# Shaping a minibinder against a Paenibacillus DUF5071 protein

The target is a DUF5071 domain-containing protein from Paenibacillus, possibly just one domain of it. Its binding site spans loops and helices, with a hydrophobic patch bordered by polar and charged side chains.

Target sequence: MVLNDVKQYLPTDKCDYDSIDRLKSLKPEELQRIIPELLEWTQDINWPVAPKIIEILLPVDKLLLPQLKVILRCNEYDWIEICLLGIVEELKTETIVGLKEELLMLSKSTNPNFIEYEIPQICKDIMSKHFMD

The starting minibinder, 69 residues long: REPRVWSDWWIDGHLSSPLIRLLLLRQAKRYARRTGARLPPNPESYADLREFFIFAWNEEEAAEVAAEQ

Backbone model:
């Protein structure tokens, strides 16, 4: 099924569970068109749709890379924590290697907020698990 | 301004998620360090974490109202 405007499938509020059912009907190529908008709904894990959106996105794996690179380079340490622990750690190893530059950058961060959220250590642990040197 | 009401719909959709519990526990630890609040007695318990966040959220809302005076 090819849709002219897949944005109509986006959640309209943080409790829009009907949108979750509709999103499950989309093909990976249709989901890909709205990955940036869908990831915006993962900014707060307390939002009811956030974990459901993560579940929908995980199977598309490497299609997440372009937007994950954007998110991992921003200053939203809450969002980065969610993406690292909830998404990046669950991706295939070959996909995670595609985030090497971002993971290295975060692992060396001296930003106090990133350190409080343990982001440098999370990134070191991910690289230790998935990188072969 | 809408209050965060995480009541009964949270129970069914979020109780079984290890990711939610992990992130909630991490949030509770940061809140406790920042405020001096005591962590829940059994932080791996959903009920204790949920009760902790209802309390913490209400405290933040009260502080925001006081700051706007």

Binder helix 2 lies across target Ile45 and Pro51 and reaches the acidic Glu81 and Glu118, while helix 1 meets the target loop carrying Asn46 and Pro48. All structures and binding outcomes here are computed, and none has been checked by experiment.

## Helix 2 and the hydrophobic patch

The first candidate, I20V, is expected to be a much stronger binder than the start. In helix 2, valine rests against target Ile45 and Pro51 just as isoleucine does, but is one carbon smaller. The binder shifts, moving its Trp10 from target Asn46 to Tyr17 and bringing its His14 against Asn46. The shorter side chain probably lets the whole binder seat better. I20V is carried forward.

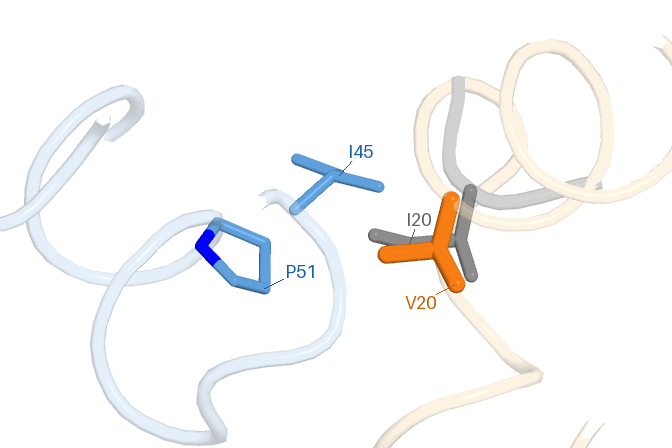
I20V beside target Ile45 and Pro51, with the old side chain gray, the new one orange and target residues blue. These views use one predicted model apiece and draw its polar contacts as dashes; the description keeps to bonds found in a majority of the models.

L23F/F53L is predicted to be harmful relative to the best design so far. In helix 2, Phe23 keeps leucine's contacts with target Ile45, Glu81 and Ile82 and adds Leu85. In helix 3, Leu53 loses phenylalanine's contact with target Asn46. The pose also moves, and either edit could contribute to the setback. Neither is kept.

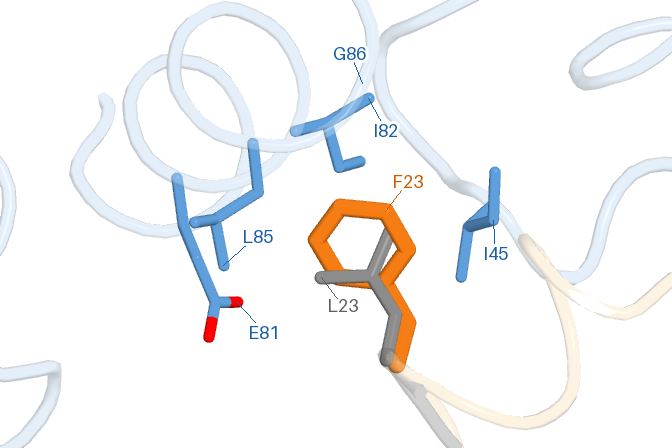
L23F among target Ile45, Glu81, Ile82, Leu85 and Gly86.

With L19W, the design is far less likely to bind, by the model. Leucine at this helix 2 position touches target Ile45, Ile54 and Gly86, and tryptophan reaches Pro51 as well. However, binder Val20 loses target Ile45, and helix 1 rearranges its contacts. The large indole may crowd its neighbors, so leucine stays.

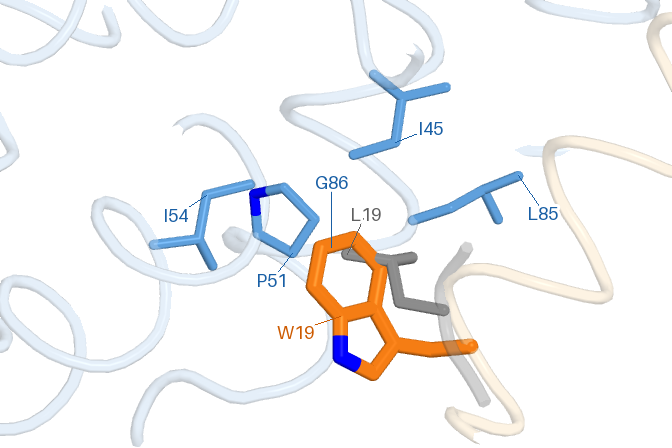
L19W with target Ile45, Pro51, Ile54, Leu85 and Gly86.

L24F is expected to give a weaker binder and is set aside. Either side chain only grazes target Asn46 from helix 2, so local contacts explain little. In helix 3, Trp57 loses target Pro48 and Glu64 loses its salt bridge to target Lys14, suggesting an indirect effect of the added bulk.

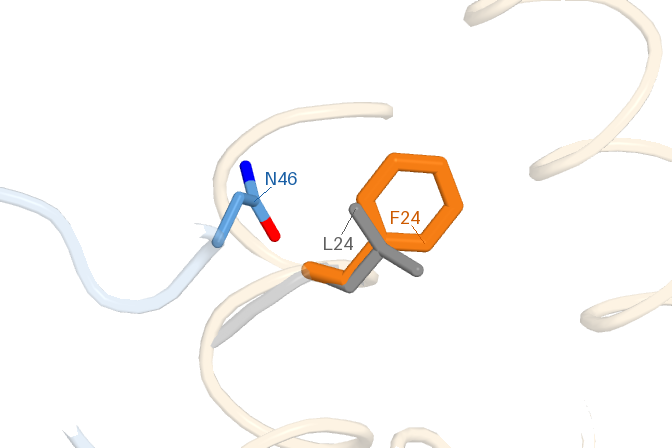
L24F near target Asn46.

## The target's Asn46 loop and charged flanks

On its own, F53L is predicted to be harmful. The ring of binder Phe53 lies against target Asn46, whereas leucine makes no lasting contact. Binder Trp6 and Trp10 also leave target Pro48 and Tyr17, respectively, with Trp10 moving to Asn46. A flat ring may support this loop better, and its loss could account for the L23F/F53L result too. Phe53 is retained.

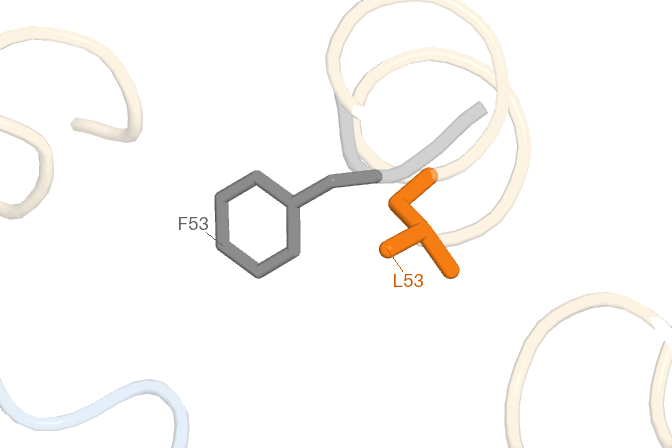
F53L, with the old binder laid onto the new pose and no target residue near enough to draw.

The candidate H14S/E64W is less likely to bind, by the model, and is dropped. His14 in helix 1 hydrogen-bonds to the backbone of target Ile45 and leans on Asn46 and Pro51, all of which the short serine gives up. In helix 3, Trp64 forfeits the salt bridge to target Lys14. The pose shifts, and the two losses cannot be weighed separately here.

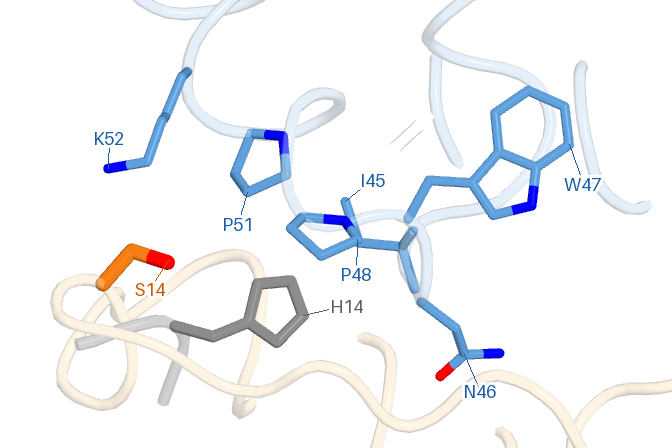
H14S with target Ile45, Asn46, Trp47, Pro48, Pro51 and Lys52.

A weaker binder is also expected from R26H. From helix 2, arginine forms salt bridges with target Glu81 and Glu118, lies along Leu85 and hydrogen-bonds to the backbone of Tyr117. Histidine, shorter and mostly uncharged, only skims this surface. The acidic flank appears to reward both reach and positive charge, so Arg26 stays.

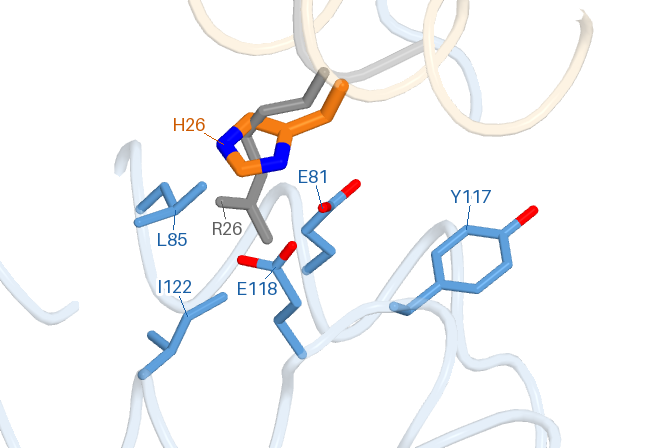
R26H facing target Glu81, Leu85, Tyr117, Glu118 and Ile122.

L24A/F53D is predicted to be harmful and is not adopted. Binder Leu24 brushes target Asn46 and Phe53 presses against it, but neither replacement holds a target contact. Binder Gln27 also loses its hydrogen bond to Asn46. Trading two hydrophobic side chains for a small one and a charged one plausibly loosens the support around this loop.

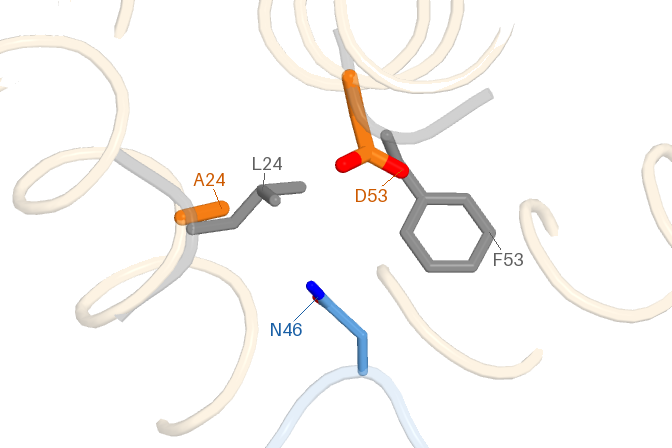
L24A/F53D around target Asn46.

By the model, E64Y makes the design less likely to bind. Glutamate in helix 3 pairs with target Lys14, while the neutral tyrosine finds no stable partner. No other contact changes, which points to the charge pair as the useful feature and agrees with the tryptophan tried here earlier. Glu64 remains.

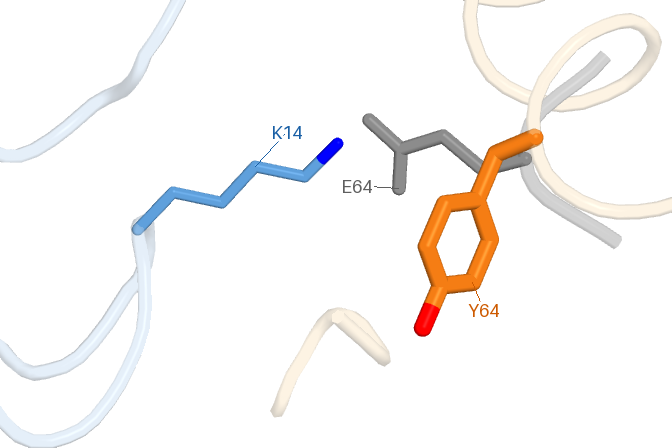
E64Y near target Lys14.

## The surface from target Asp44 to Lys52

S17F/Q27V is expected to be a weaker binder, and both edits are discarded. In a binder loop, Ser17 only just reaches target Pro51, while phenylalanine settles against Pro51 and Lys52. In helix 2, Val27 cannot reproduce glutamine's hydrogen bond to target Asn46. That loss may outweigh the added packing, though the phenylalanine could itself be unfavorable.

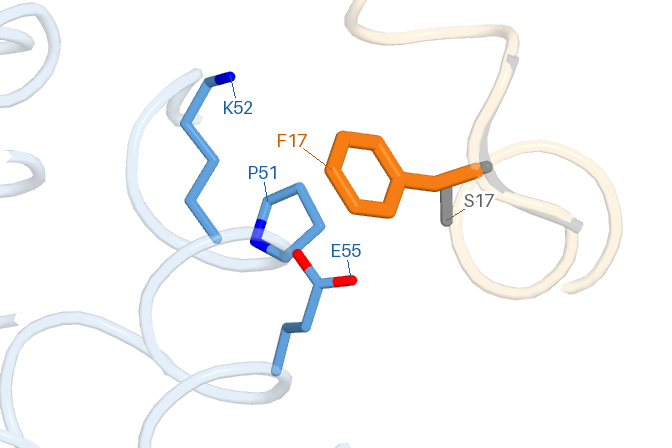
S17F beside target Pro51, Lys52 and Glu55.

The pair V20Y/E61W is predicted to be very harmful. Binder Tyr20 keeps valine's contact with target Ile45 but loses Pro51, and Trp61 in helix 3 gives up a salt bridge to target Lys14. A large ring fitting poorly at position 20 would agree with the I20V result, but the lost charge may matter too. Neither edit goes forward.

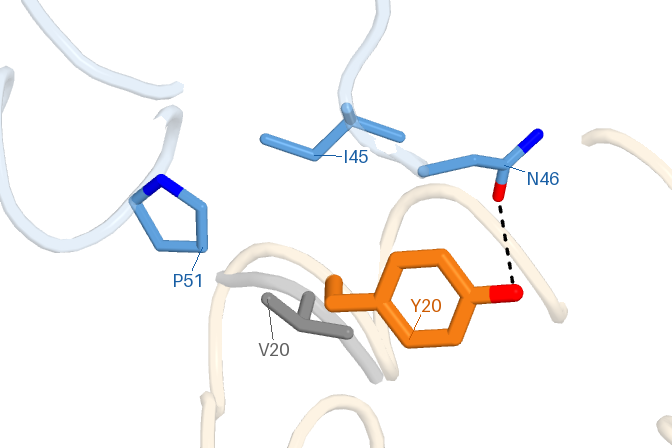
V20Y with target Ile45, Asn46 and Pro51.

F53M/E60Y leaves the design less likely to bind, by the model, and is passed over. Binder Met53 makes only glancing contact with target Asn46, where phenylalanine packs steadily. Further along helix 3, Tyr60 removes a negative charge near target Asp44 and lies against Trp47. That looks favorable, yet the pair fares like the other candidates lacking the Phe53 ring.

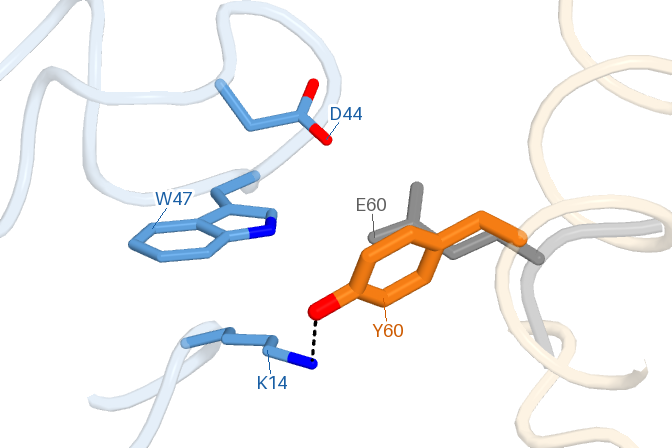
E60Y with target Lys14, Asp44 and Trp47.

## The target's Asp13 to Tyr17 stretch

W6L/W10E is expected to be a stronger binder than the best design so far. In the binder's N-terminal loop, Trp6 rests on target Pro48, whereas leucine lightly touches Cys15 and Tyr17. In helix 1, Glu10 preserves tryptophan's packing against target Tyr17 and adds a hydrogen bond, a natural pairing of carboxylate and hydroxyl. Binder Arg4 also trades an unfavorable approach to target Lys14 for a salt bridge with Asp13. Better polar matching may explain the gain, although neither edit is tested alone. Both are carried forward with I20V.

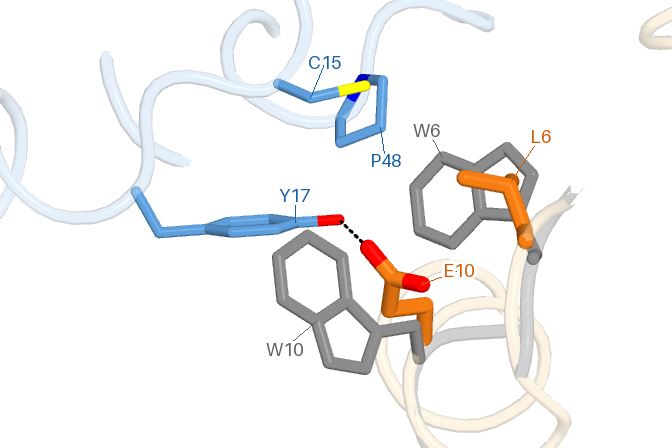
W6L/W10E with target Cys15, Tyr17 and Pro48.

Against this updated design, W57Q/E61W is predicted to be harmful. Trp57 in helix 3 spreads across target Lys14, Cys15 and Pro48, and glutamine replaces that broad contact with a hydrogen bond to the backbone of target Asn46. Binder Trp61 loses the salt bridge to target Lys14, as does the unedited Glu64. Reduced packing and charge pairing may both contribute, and the edits are dropped.

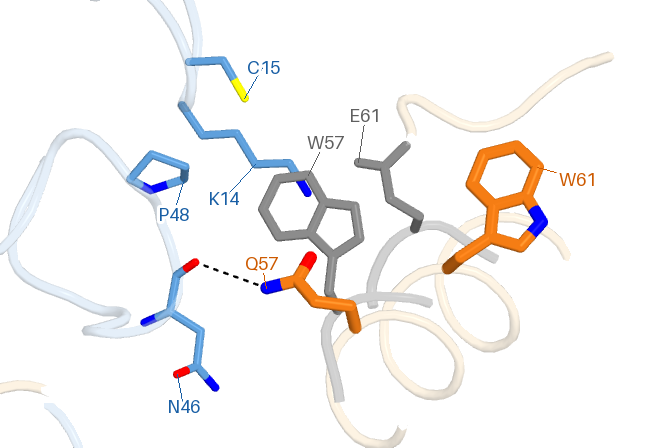
W57Q/E61W with target Lys14, Cys15, Asn46 and Pro48.

P3R/E60Q is predicted to be harmless, with no clear benefit. Binder loop position 3 has no lasting target contact as either residue. Binder Gln60 replaces the like-charge approach to target Asp44 with hydrogen bonds to Asp44 and Lys14. Meanwhile, binder Arg4 loses target Asp13, and binder Arg1 comes near the positive Lys14. These effects may cancel, and neither edit is kept.

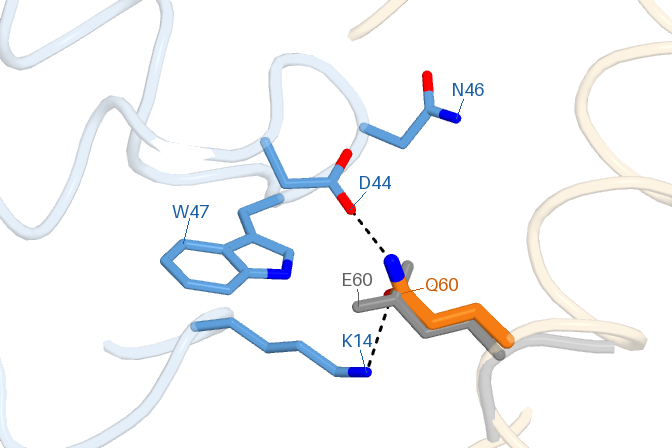
E60Q among target Lys14, Asp44, Asn46 and Trp47.

## The margins of helix 2

With L22R, the design is about as likely to bind as before, by the model. Binder Leu22 only brushes target Leu85, while arginine lies against it and forms a salt bridge with target Glu89. The cost of ordering and desolvating a flexible charged side chain may offset these contacts. The edit is not adopted.

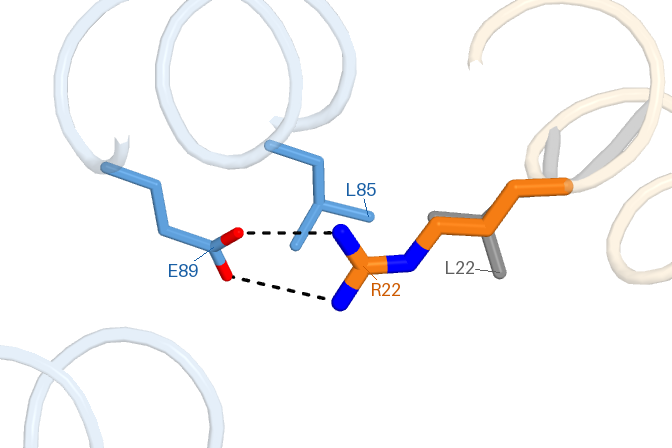
L22R beside target Leu85 and Glu89.

Q27R is expected to yield a binder of similar strength, so glutamine stays. Arginine preserves the hydrogen bond to target Asn46 and adds a salt bridge to Asp44, while binder Glu60 also gains contact with Asn46. Taken with S17F/Q27V, this suggests that the hydrogen bond may matter more than extra charge.

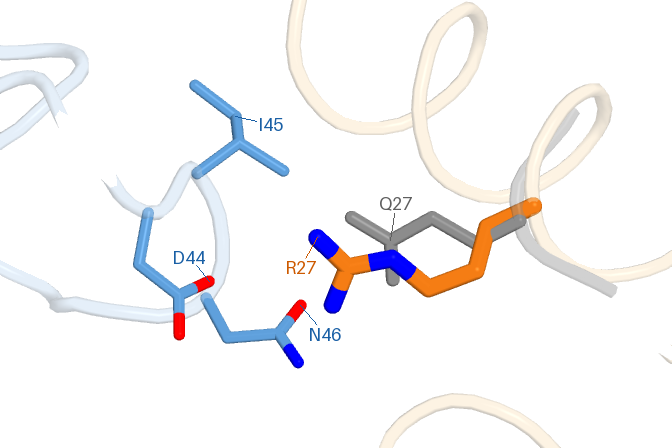
Q27R with target Asp44, Ile45 and Asn46.

L22F is predicted to be harmless but no improvement, and is left out. The ring makes fuller contact with target Leu85 than leucine does, and binder Leu23 now reaches Leu85 too. Since leucine, arginine and phenylalanine fare alike, binder position 22 seems tolerant.

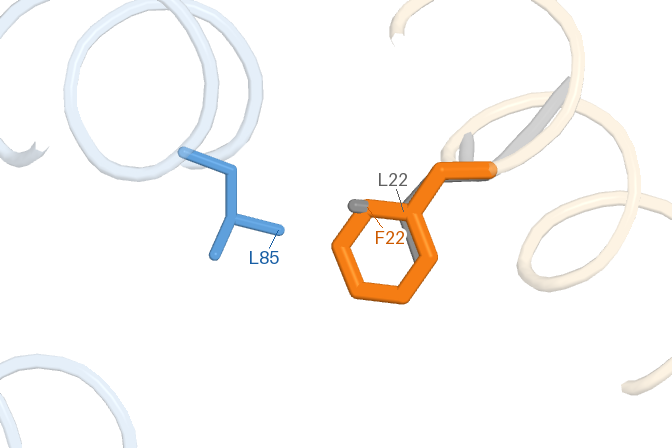
L22F next to target Leu85.

## The whole interface

The best design overall carries W6L/W10E/I20V. It is expected to be a much stronger binder than the start, and its interface is modelled with confidence.

Final sequence: REPRVLSDWEIDGHLSSPLVRLLLLRQAKRYARRTGARLPPNPESYADLREFFIFAWNEEEAAEVAAEQ

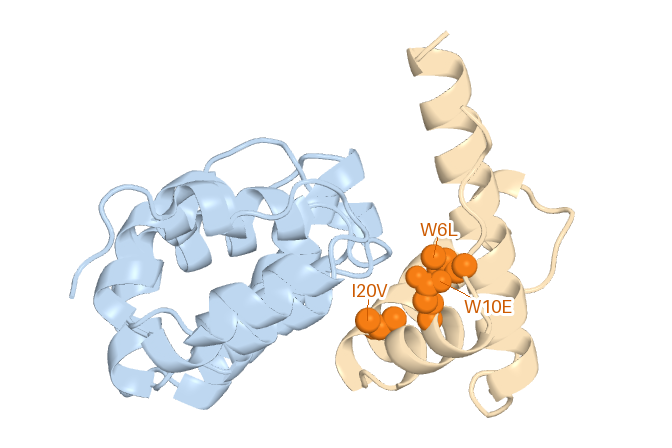
The final complex, with the target pale blue, the binder pale orange and the side chains changed by W6L/W10E/I20V as orange spheres.

The predictions favor modest aliphatic side chains where helix 2 crosses target Ile45, namely binder Leu19, Val20 and Leu23. Further along, they favor long, positive side chains. Binder Arg26 pairs with target Glu81 and Glu118, while binder Arg30 and Arg34, neither of them varied, pair with target Glu81 and Glu116, respectively.

Around target Asn46, the favored design offers hydrogen bonds from binder His14 and Gln27, with arginine acceptable at 27, and an aromatic ring at 53. Near target Lys14, it combines the broad face of binder Trp57 with the acidic Glu61 and Glu64, the evidence being clearest for Glu64. Beside target Tyr17, binder Leu6 and Glu10 together are preferred to two tryptophans.

The predictions argue against large aromatic rings at binder positions 19, 20 and 24, against replacing Phe53, and against giving up the salt bridges to target Lys14 or the acidic flank. Extra contacts at binder positions 22, 27 and 60 bring no predicted gain in these candidates, so a new contact is best judged by how the rest of the interface responds.